# Shaping a minibinder against a Spirosoma I42 protein

The starting design was an 80-residue helical minibinder, and its target was a protease inhibitor I42 family protein from Spirosoma. Every structure and binding effect described here was computed, not measured.

Target sequence: MKTIQVTDSVSQETIAVAEGDQIELRLEENPTTGYRWEITQINNEQLTIVNNAYTLYESAGIGGGGIRTVHIHVLRVGTGQLVLENRQSWSNDVYKSFTLSYQPE

Starting binder: GKLDLDKMTVEQFKRFADFMLKNLDTVTDAELRKFLEDLLPNFDDDMLEQARKMVEYFKGDPAQFANFAAYQLRKVEANQ

Co-folded model of the target and the binder:
Amino acid sequence: MKTIQVTDSVSQETIAVAEGDQIELRLEENPTTGYRWEITQINNEQLTIVNNAYTLYESAGIGGGGIRTVHIHVLRVGTGQLVLENRQSWSNDVYKSFTLSYQPE
Amino acid sequence: GKLDLDKMTVEQFKRFADFMLKNLDTVTDAELRKFLEDLLPNFDDDMLEQARKMVEYFKGDPAQFANFAAYQLRKVEANQ
């Protein structure tokens, strides 16, 4: 069983997963403007979210941003996608999208 | 309709931001509706729901709202 590190700065290659693997997804986020990463597509038979937390960068000034960290456990192996959108909470405007593609080892 | 902060005049946005800063933690739906009806000539229930979501987003964090308001005011001023 392994932990797979994924960031929004890494190429969007399909990751290989096995049952019991963990995925740590780290995405940049600036919630001052109301934008937060939301999961918009997940196969809950394959993946479960076990933690979702935001940490402000220590170097951030007023209006600065931080990192959204999402911890995911692989429940059943299979091919699929996890999709997140950086959305403004009140308007549903989408700033950007992130897709994590996965397949069996 | 959309609650479009970019389309407000500078005066409308300043009134909006002042109301939010003062009332963020205590505002009722009735108070919010009454304020928006006076502020927005094309007000509708969709705008009320968006404003309610904004209150929920910023509740308990007036400093974050103040930062947002400063950012948004610059955008509104640039549009005038």
């Amino acid at each position: 069983m392994k932990t797979i590190q994924v960031t929004d700065s890494v190429s969007q290659e399909t990751i290989a997963v096995a049952e019991g693997d963990q995925i740590e997804l780290r995405l940049e986020e600036n919630p001052t403007t109301g934008y937060r990463w939301e999961i918009t597509q997940i196969n809950n038979e394959q993946l479960t979210i076990v933690n979702n937390a935001y940490t402000l960068y220590e170097s951030a000034g007023i209006g600065g941003g931080g990192i959204r960290t999402v911890h995911i456990h692989v429940l059943r192996v299979g091919t699929g996608q996890l999709v997140l959108e950086n959305r403004q909470s009140w308007s549903n405007d989408v700033y950007k999208s992130f897709t994590l593609s996965y397949q069996p080892e | 309709g959309k609650l479009d902060l970019d389309k407000m005049t500078v005066e409308q946005f300043k009134r909006f931001a002042d109301f939010m800063l003062k009332n963020l933690d205590t505002v009722t739906d009735a108070e919010l509706r009454k304020f928006l009806e006076d502020l927005l000539p094309n007000f509708d229930d969709d705008m009320l729901e968006q404003a309610r979501k904004m209150v929920e987003y910023f509740k308990g964090d007036p400093a974050q709202f103040a930062n947002f308001a400063a950012y948004q005011l610059r955008k509104v001023e640039a549009n005038q």

The binder met the target with its third and fourth helices. Its Lys53, Met54, Tyr57, Phe58 and Phe68 gathered around the target's Trp90, while Phe68 and Tyr71 rested against target Thr33. Tyr57 also lay along target Gly34, Arg36 and Ser89 and hydrogen-bonded to the backbone of target Pro31. All mutations below were made in the binder.

## 1. Tyr57 and Phe68

With histidine in place of Tyr57 and threonine in place of Phe68, the variant was predicted to perform far worse than the start. It could not be placed reliably on the target. Both large rings had touched target Trp90, and smaller, polar replacements probably covered it poorly.

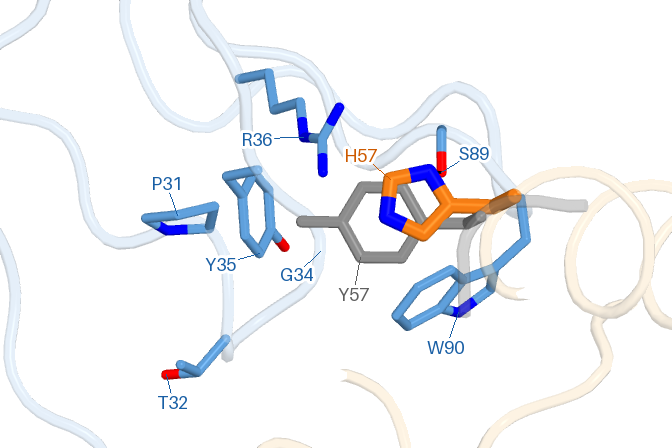
Histidine in place of Tyr57 near target Pro31, Arg36 and Trp90, with the old side chain gray, the new one orange and target residues blue. Throughout, dashed lines are the polar contacts of just the one model drawn; the text goes by what most predictions agree on, which may be fewer bonds.

## 2. Met54 and Tyr57

The computed effect of isoleucine in place of Met54 and phenylalanine in place of Tyr57 was improved binding, and both were carried forward. Ile54 kept the contact with target Trp90. Lacking a hydroxyl, Phe57 gave up the hydrogen bond to target Pro31 but leaned against that proline, and it gained a backbone hydrogen bond with target Arg36. Binder Gln64 also reached Pro31. Close nonpolar contact may have suited this spot better than the original bond.

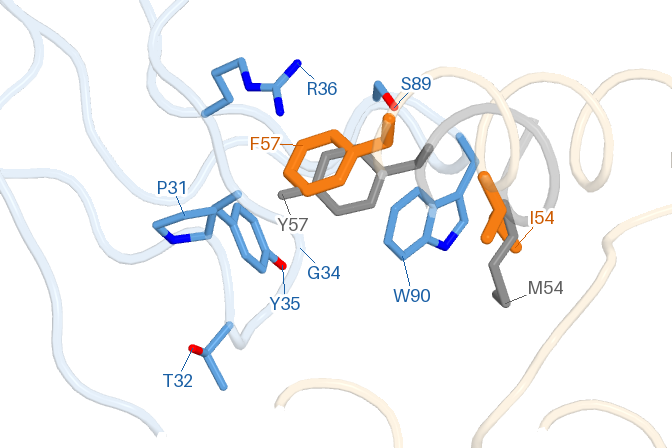
Phenylalanine in place of Tyr57 and isoleucine in place of Met54, near target Pro31, Arg36 and Trp90.

## 3. Phe57 and Tyr71

A variant with glutamine in place of Phe57 and serine in place of Tyr71 lost heavily on predicted affinity to the best design so far. No dependable binding position emerged. Neither polar side chain was likely to replace the broad ring faces that had met target Pro31, Trp90 and Thr33.

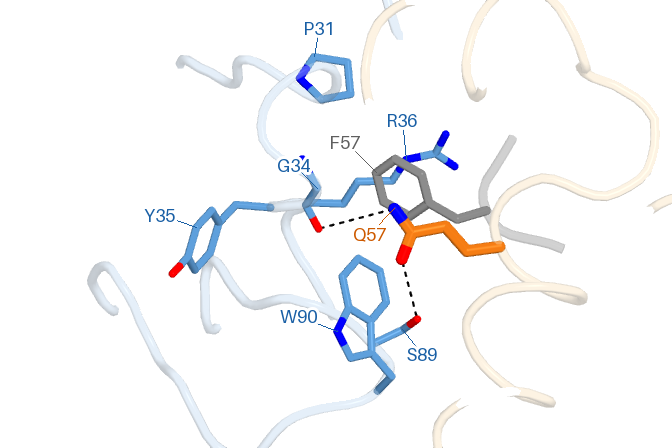
Glutamine in place of Phe57, near target Pro31, Arg36 and Trp90.

## 4. Gln50 and Gln64

Serine in place of Gln50 and leucine in place of Gln64 boosted predicted binding, giving a new best design. Where Gln50 had rested against target Trp90, the short serine hydrogen-bonded to its backbone. Leu64 traded hydrogen bonds with target Thr32 for nonpolar contact, plausibly a good match for the threonine's methyl group and the neighboring Pro31 ring. Binder Lys2 also picked up a hydrogen bond to target Ser91, and Lys53 reached target Ser89.

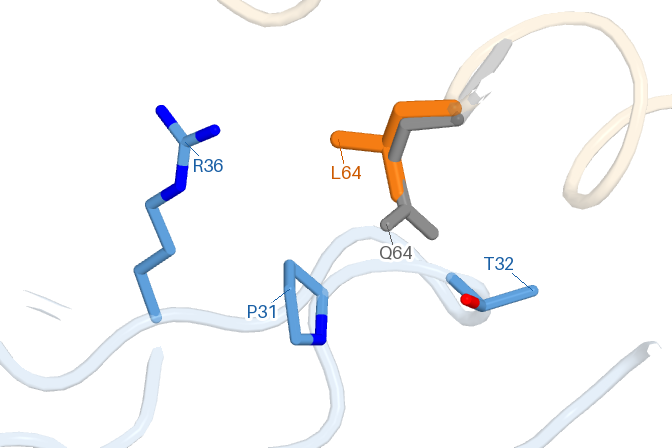
Leucine in place of Gln64, near target Pro31, Thr32 and Arg36.

## 5. Ile54 and Leu64

Putting methionine in place of Ile54 and glutamine in place of Leu64 sent predicted binding down, so the fourth variant remained the best. Met54 still touched target Trp90, but Gln64 touched only target Pro31 and did not recover its bonds to Thr32. Binder Phe57 slipped off Pro31, and Lys2 lost its hydrogen bond. The restored residues seemed to fit less snugly.

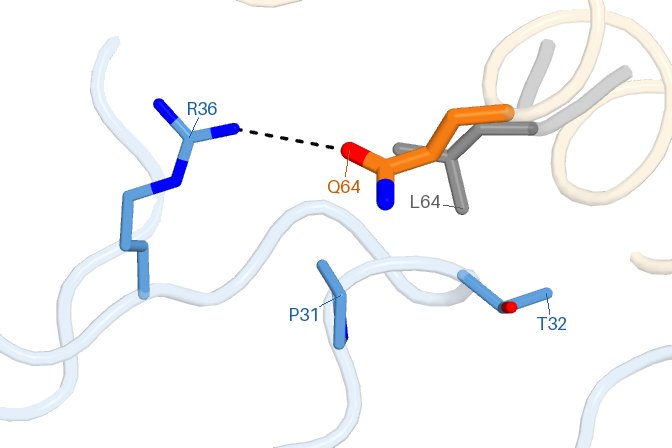
Glutamine in place of Leu64, beside target Pro31, Thr32 and Arg36.

## 6. Phe58 and Asn67

With leucine in place of Phe58 and isoleucine in place of Asn67, the variant performed far worse in the model than the best design so far. Its placement became uncertain. Asn67 had only grazed target Thr32 and Ile62, so the likelier cause was losing the Phe58 ring against target Trp90, though the two changes were not separated.

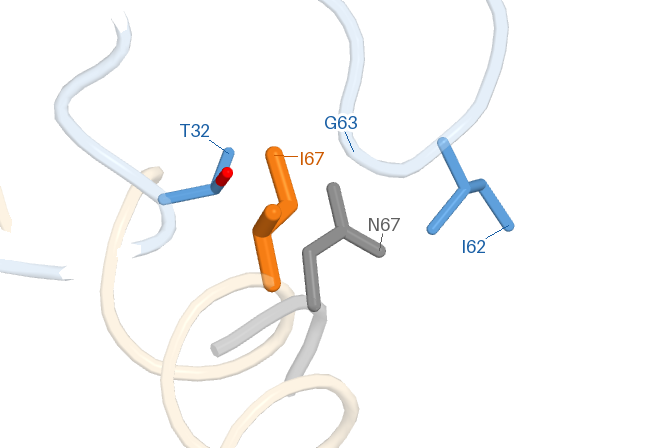
Isoleucine in place of Asn67, near target Thr32, Ile62 and Gly63.

## 7. Leu5 and Lys53

Predicted binding was reduced by glutamine in place of Leu5 and glycine in place of Lys53, and both were dropped. Position 5 stayed at the fringe of the interface. Lysine's long chain had lain against target Ser89 and Trp90, which glycine hardly reached, and binder Ser50 lost its hydrogen bond to Trp90. Glycine may also have loosened the helix.

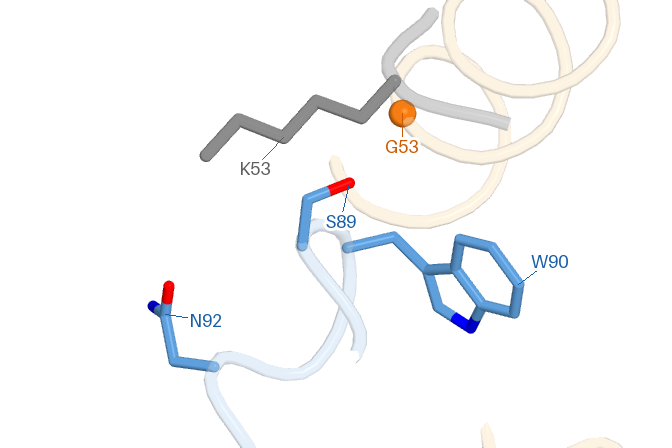
Glycine in place of Lys53, near target Ser89, Trp90 and Asn92.

## 8. Leu64 and Phe68

Against the best design so far, histidine in place of Leu64 with leucine in place of Phe68 lost by a wide margin on predicted affinity. The model found no convincing complex. Histidine brought polarity to the spot facing target Pro31, while leucine was perhaps too small to span target Thr32, Thr33 and Trp90 as phenylalanine had.

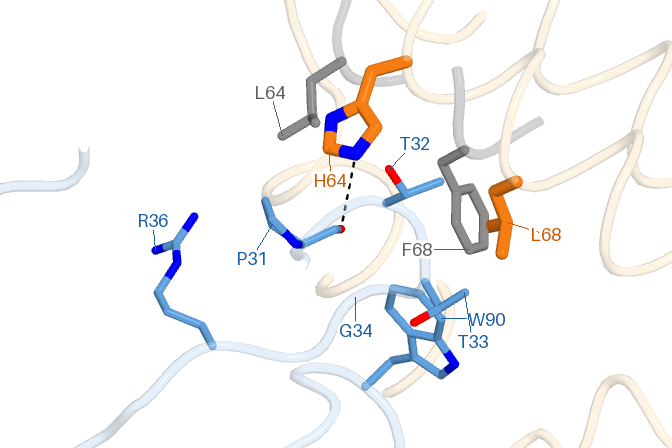
Leucine in place of Phe68 and histidine in place of Leu64, near target Pro31, Thr32, Thr33 and Trp90.

## 9. Ile54, Leu64, Phe68 and Tyr71

This variant had alanine in place of Ile54, phenylalanine in place of Leu64, methionine in place of Phe68 and glutamine in place of Tyr71. Together they severely impaired predicted binding and left no trustworthy arrangement. Side chains facing target Trp90 and the stretch from Pro31 to Thr33 had all changed shape, so none could be singled out.

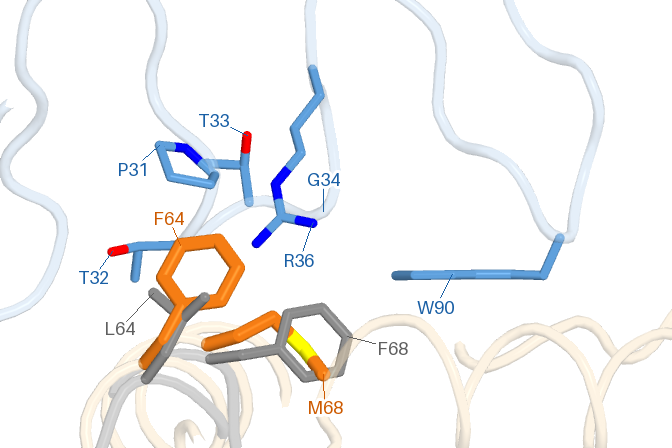
Phenylalanine in place of Leu64 and methionine in place of Phe68, with the variant laid onto the earlier design's pose near target Pro31, Thr32 and Trp90.

## 10. Phe43 and Ala70

With valine in place of Phe43 and proline in place of Ala70, predicted binding stayed about flat, and the fourth variant remained the best. Neither new residue held a lasting contact with the target, and Ala70 had only brushed target Ile62. Binder Leu5 settled against target Trp90 without evident benefit. Proline often disrupts helices, but it appeared tolerated here.

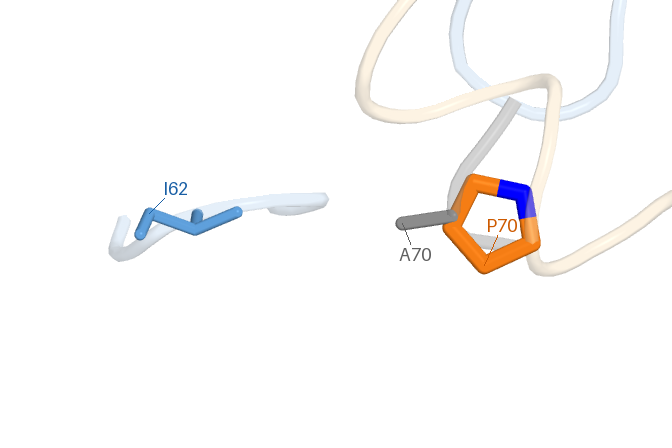
Proline in place of Ala70, near target Ile62.

## 11. Asn67 and Tyr71

Given lysine in place of Asn67 and leucine in place of Tyr71, the variant was predicted to outperform the best design so far, and it took over. The longer Lys67 made firm contact with target Thr32. Leu71 left target Thr33 for the loop residues Ile62 and Gly63, a natural match for a nonpolar side chain. Engaging this further patch probably helped.

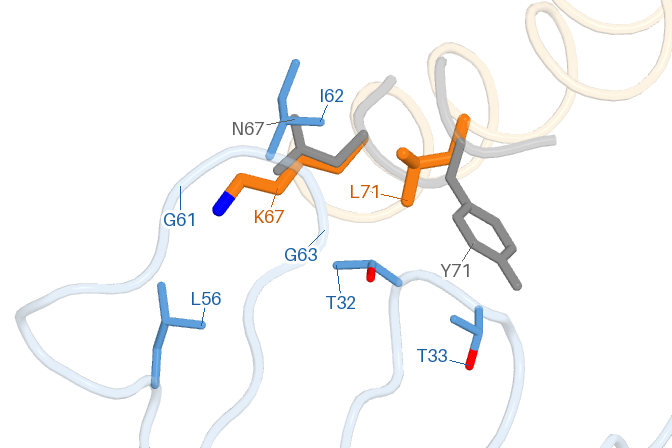
Leucine in place of Tyr71 and lysine in place of Asn67, near target Thr32, Thr33, Ile62 and Gly63.

## 12. Phe57 and Ala70

The modelled effect of tyrosine in place of Phe57 and threonine in place of Ala70 was weaker binding, so neither was kept. Tyr57 hydrogen-bonded to target Arg36 and the Pro31 backbone, and Thr70 reached target Ile62. However, the ring no longer lay against target Pro31 or Tyr35, binder Leu64 lost Pro31, and Lys67 lost target Thr32. Accommodating the hydroxyl may have cost more than its bonds returned.

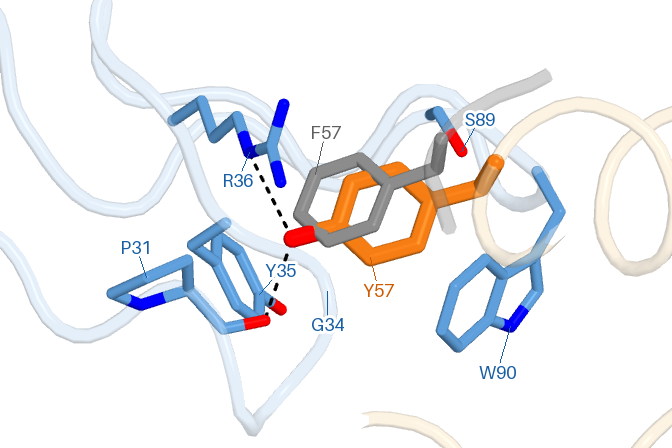
Tyrosine in place of Phe57, near target Pro31, Tyr35, Arg36 and Trp90.

## 13. Lys53 and Leu71

A variant with arginine in place of Lys53 and phenylalanine in place of Leu71 lost on predicted affinity to the best design so far. Arg53 added hydrogen bonds to target Ser89 and Asn92, and binder Phe68 reached target Gly34. Phe71, like the earlier tyrosine, sat against target Thr33, giving up Ile62 and Gly63. That shift may have outweighed the new bonds, which often earn little when exposed to water.

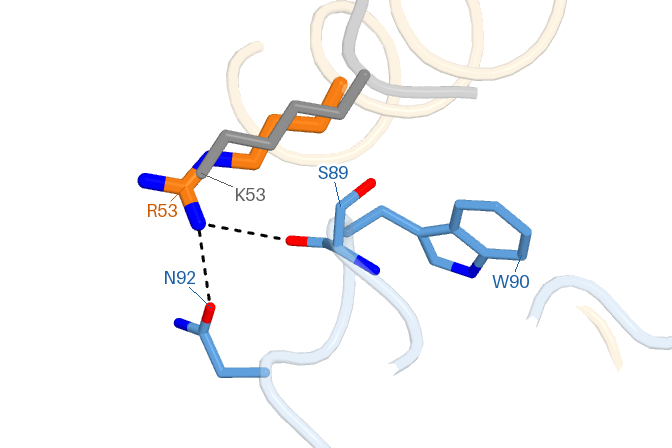
Arginine in place of Lys53, near target Ser89, Trp90 and Asn92.

## 14. Phe58 and Phe68

Tryptophan in place of Phe58 and glutamine in place of Phe68 greatly impaired predicted binding. The binder sat differently, with both positions leaving target Trp90. Trp58 bonded to the backbone of target Thr32, while Gln68 hydrogen-bonded to target Asn30, Thr32 and Tyr54 and touched Leu56. These contacts apparently could not replace the paired phenylalanines against Trp90.

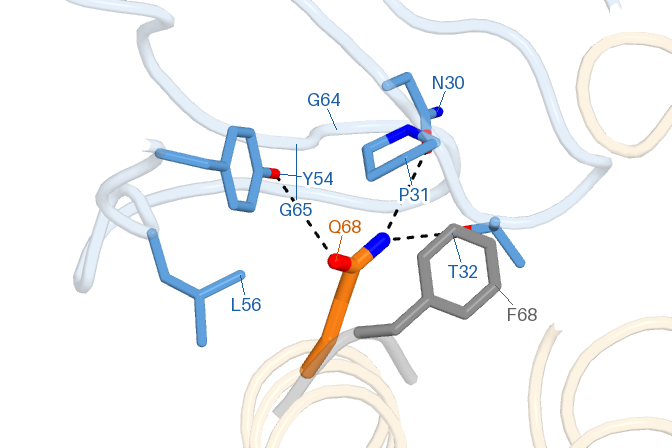
Glutamine in place of Phe68, with the old binder laid onto the new pose near target Asn30, Thr32, Tyr54 and Leu56.

## 15. Phe57 and Leu71

With leucine in place of Phe57 and alanine in place of Leu71, predicted binding fell sharply, and the eleventh variant stayed the best. The binder found no reliable seat. Both replacements were nonpolar but smaller, suggesting that greasiness alone could not fill the space between target Pro31 and Trp90 or reach Ile62.

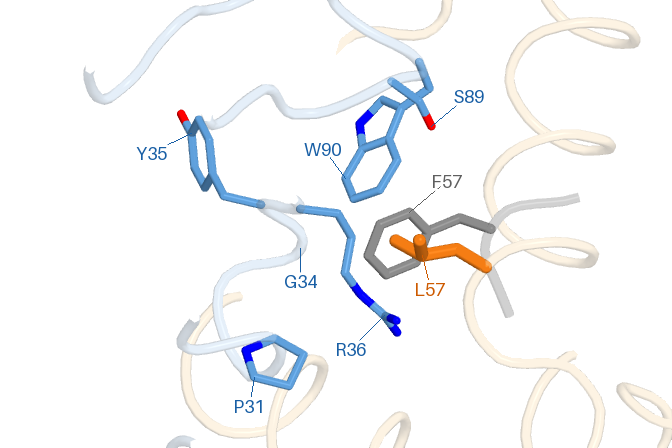
Leucine in place of Phe57, near target Pro31, Arg36 and Trp90.

## 16. Glu31, Ala63, Ala70 and Arg74

This variant combined glutamine in place of Glu31, valine in place of Ala63, leucine in place of Ala70 and proline in place of Arg74. It was predicted to perform better than the best design so far, and all four were kept. Among the new residues only Leu70 reached the target, skimming its Ile62, which binder Lys67 now also contacted. These small differences did not clearly explain the gain.

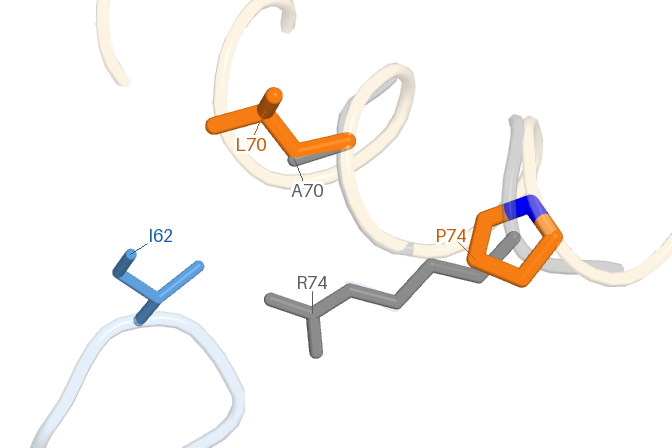
Leucine in place of Ala70 and proline in place of Arg74, near target Ile62.

## The final design

The sixteenth variant was the best overall, predicted to bind far better than the start through a confidently modelled interface. It carried the mutations of variants 2, 4, 11 and 16.

Final binder: GKLDLDKMTVEQFKRFADFMLKNLDTVTDAQLRKFLEDLLPNFDDDMLESARKIVEFFKGDPVLFAKFALLQLPKVEANQ

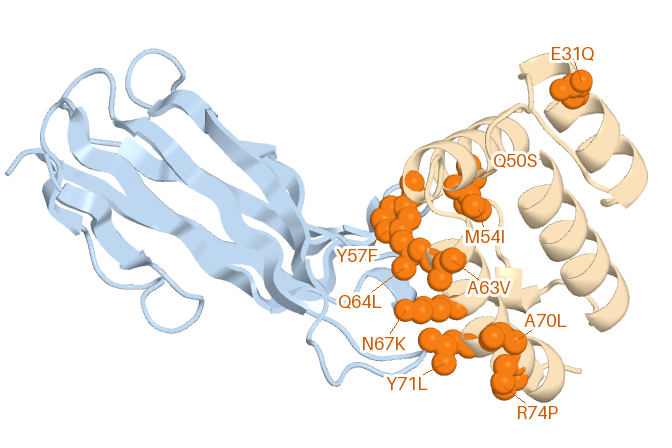
The whole final complex, with the target pale blue, the binder pale orange and side chains that differ from the start as orange spheres.

## What this target wants from a binder

Mutations always came in groups, so preferences at single positions are inferences. The predictions favored enclosing target Trp90 with phenylalanines at binder positions 57, 58 and 68, supported by isoleucine at 54, lysine's long chain at 53 and a serine at 50 bonding to the tryptophan's backbone. Phe57 reached widest, extending to target Pro31, Gly34, Tyr35 and Arg36.

Along the fourth helix, they favored leucine at 64 against target Pro31 and Thr32, lysine at 67 against target Thr32 and Ile62, and leucine over an aromatic ring at 71. That leucine first met the target's Ile62 loop but lay against Thr32 in the final model.

The main thing to avoid was disturbing the aromatic cluster: every variant that put a smaller or nonaromatic residue at 57, 58 or 68 was predicted to bind far worse. The predictions also argued against glycine at 53 and against giving up close nonpolar contact for extra hydrogen bonds.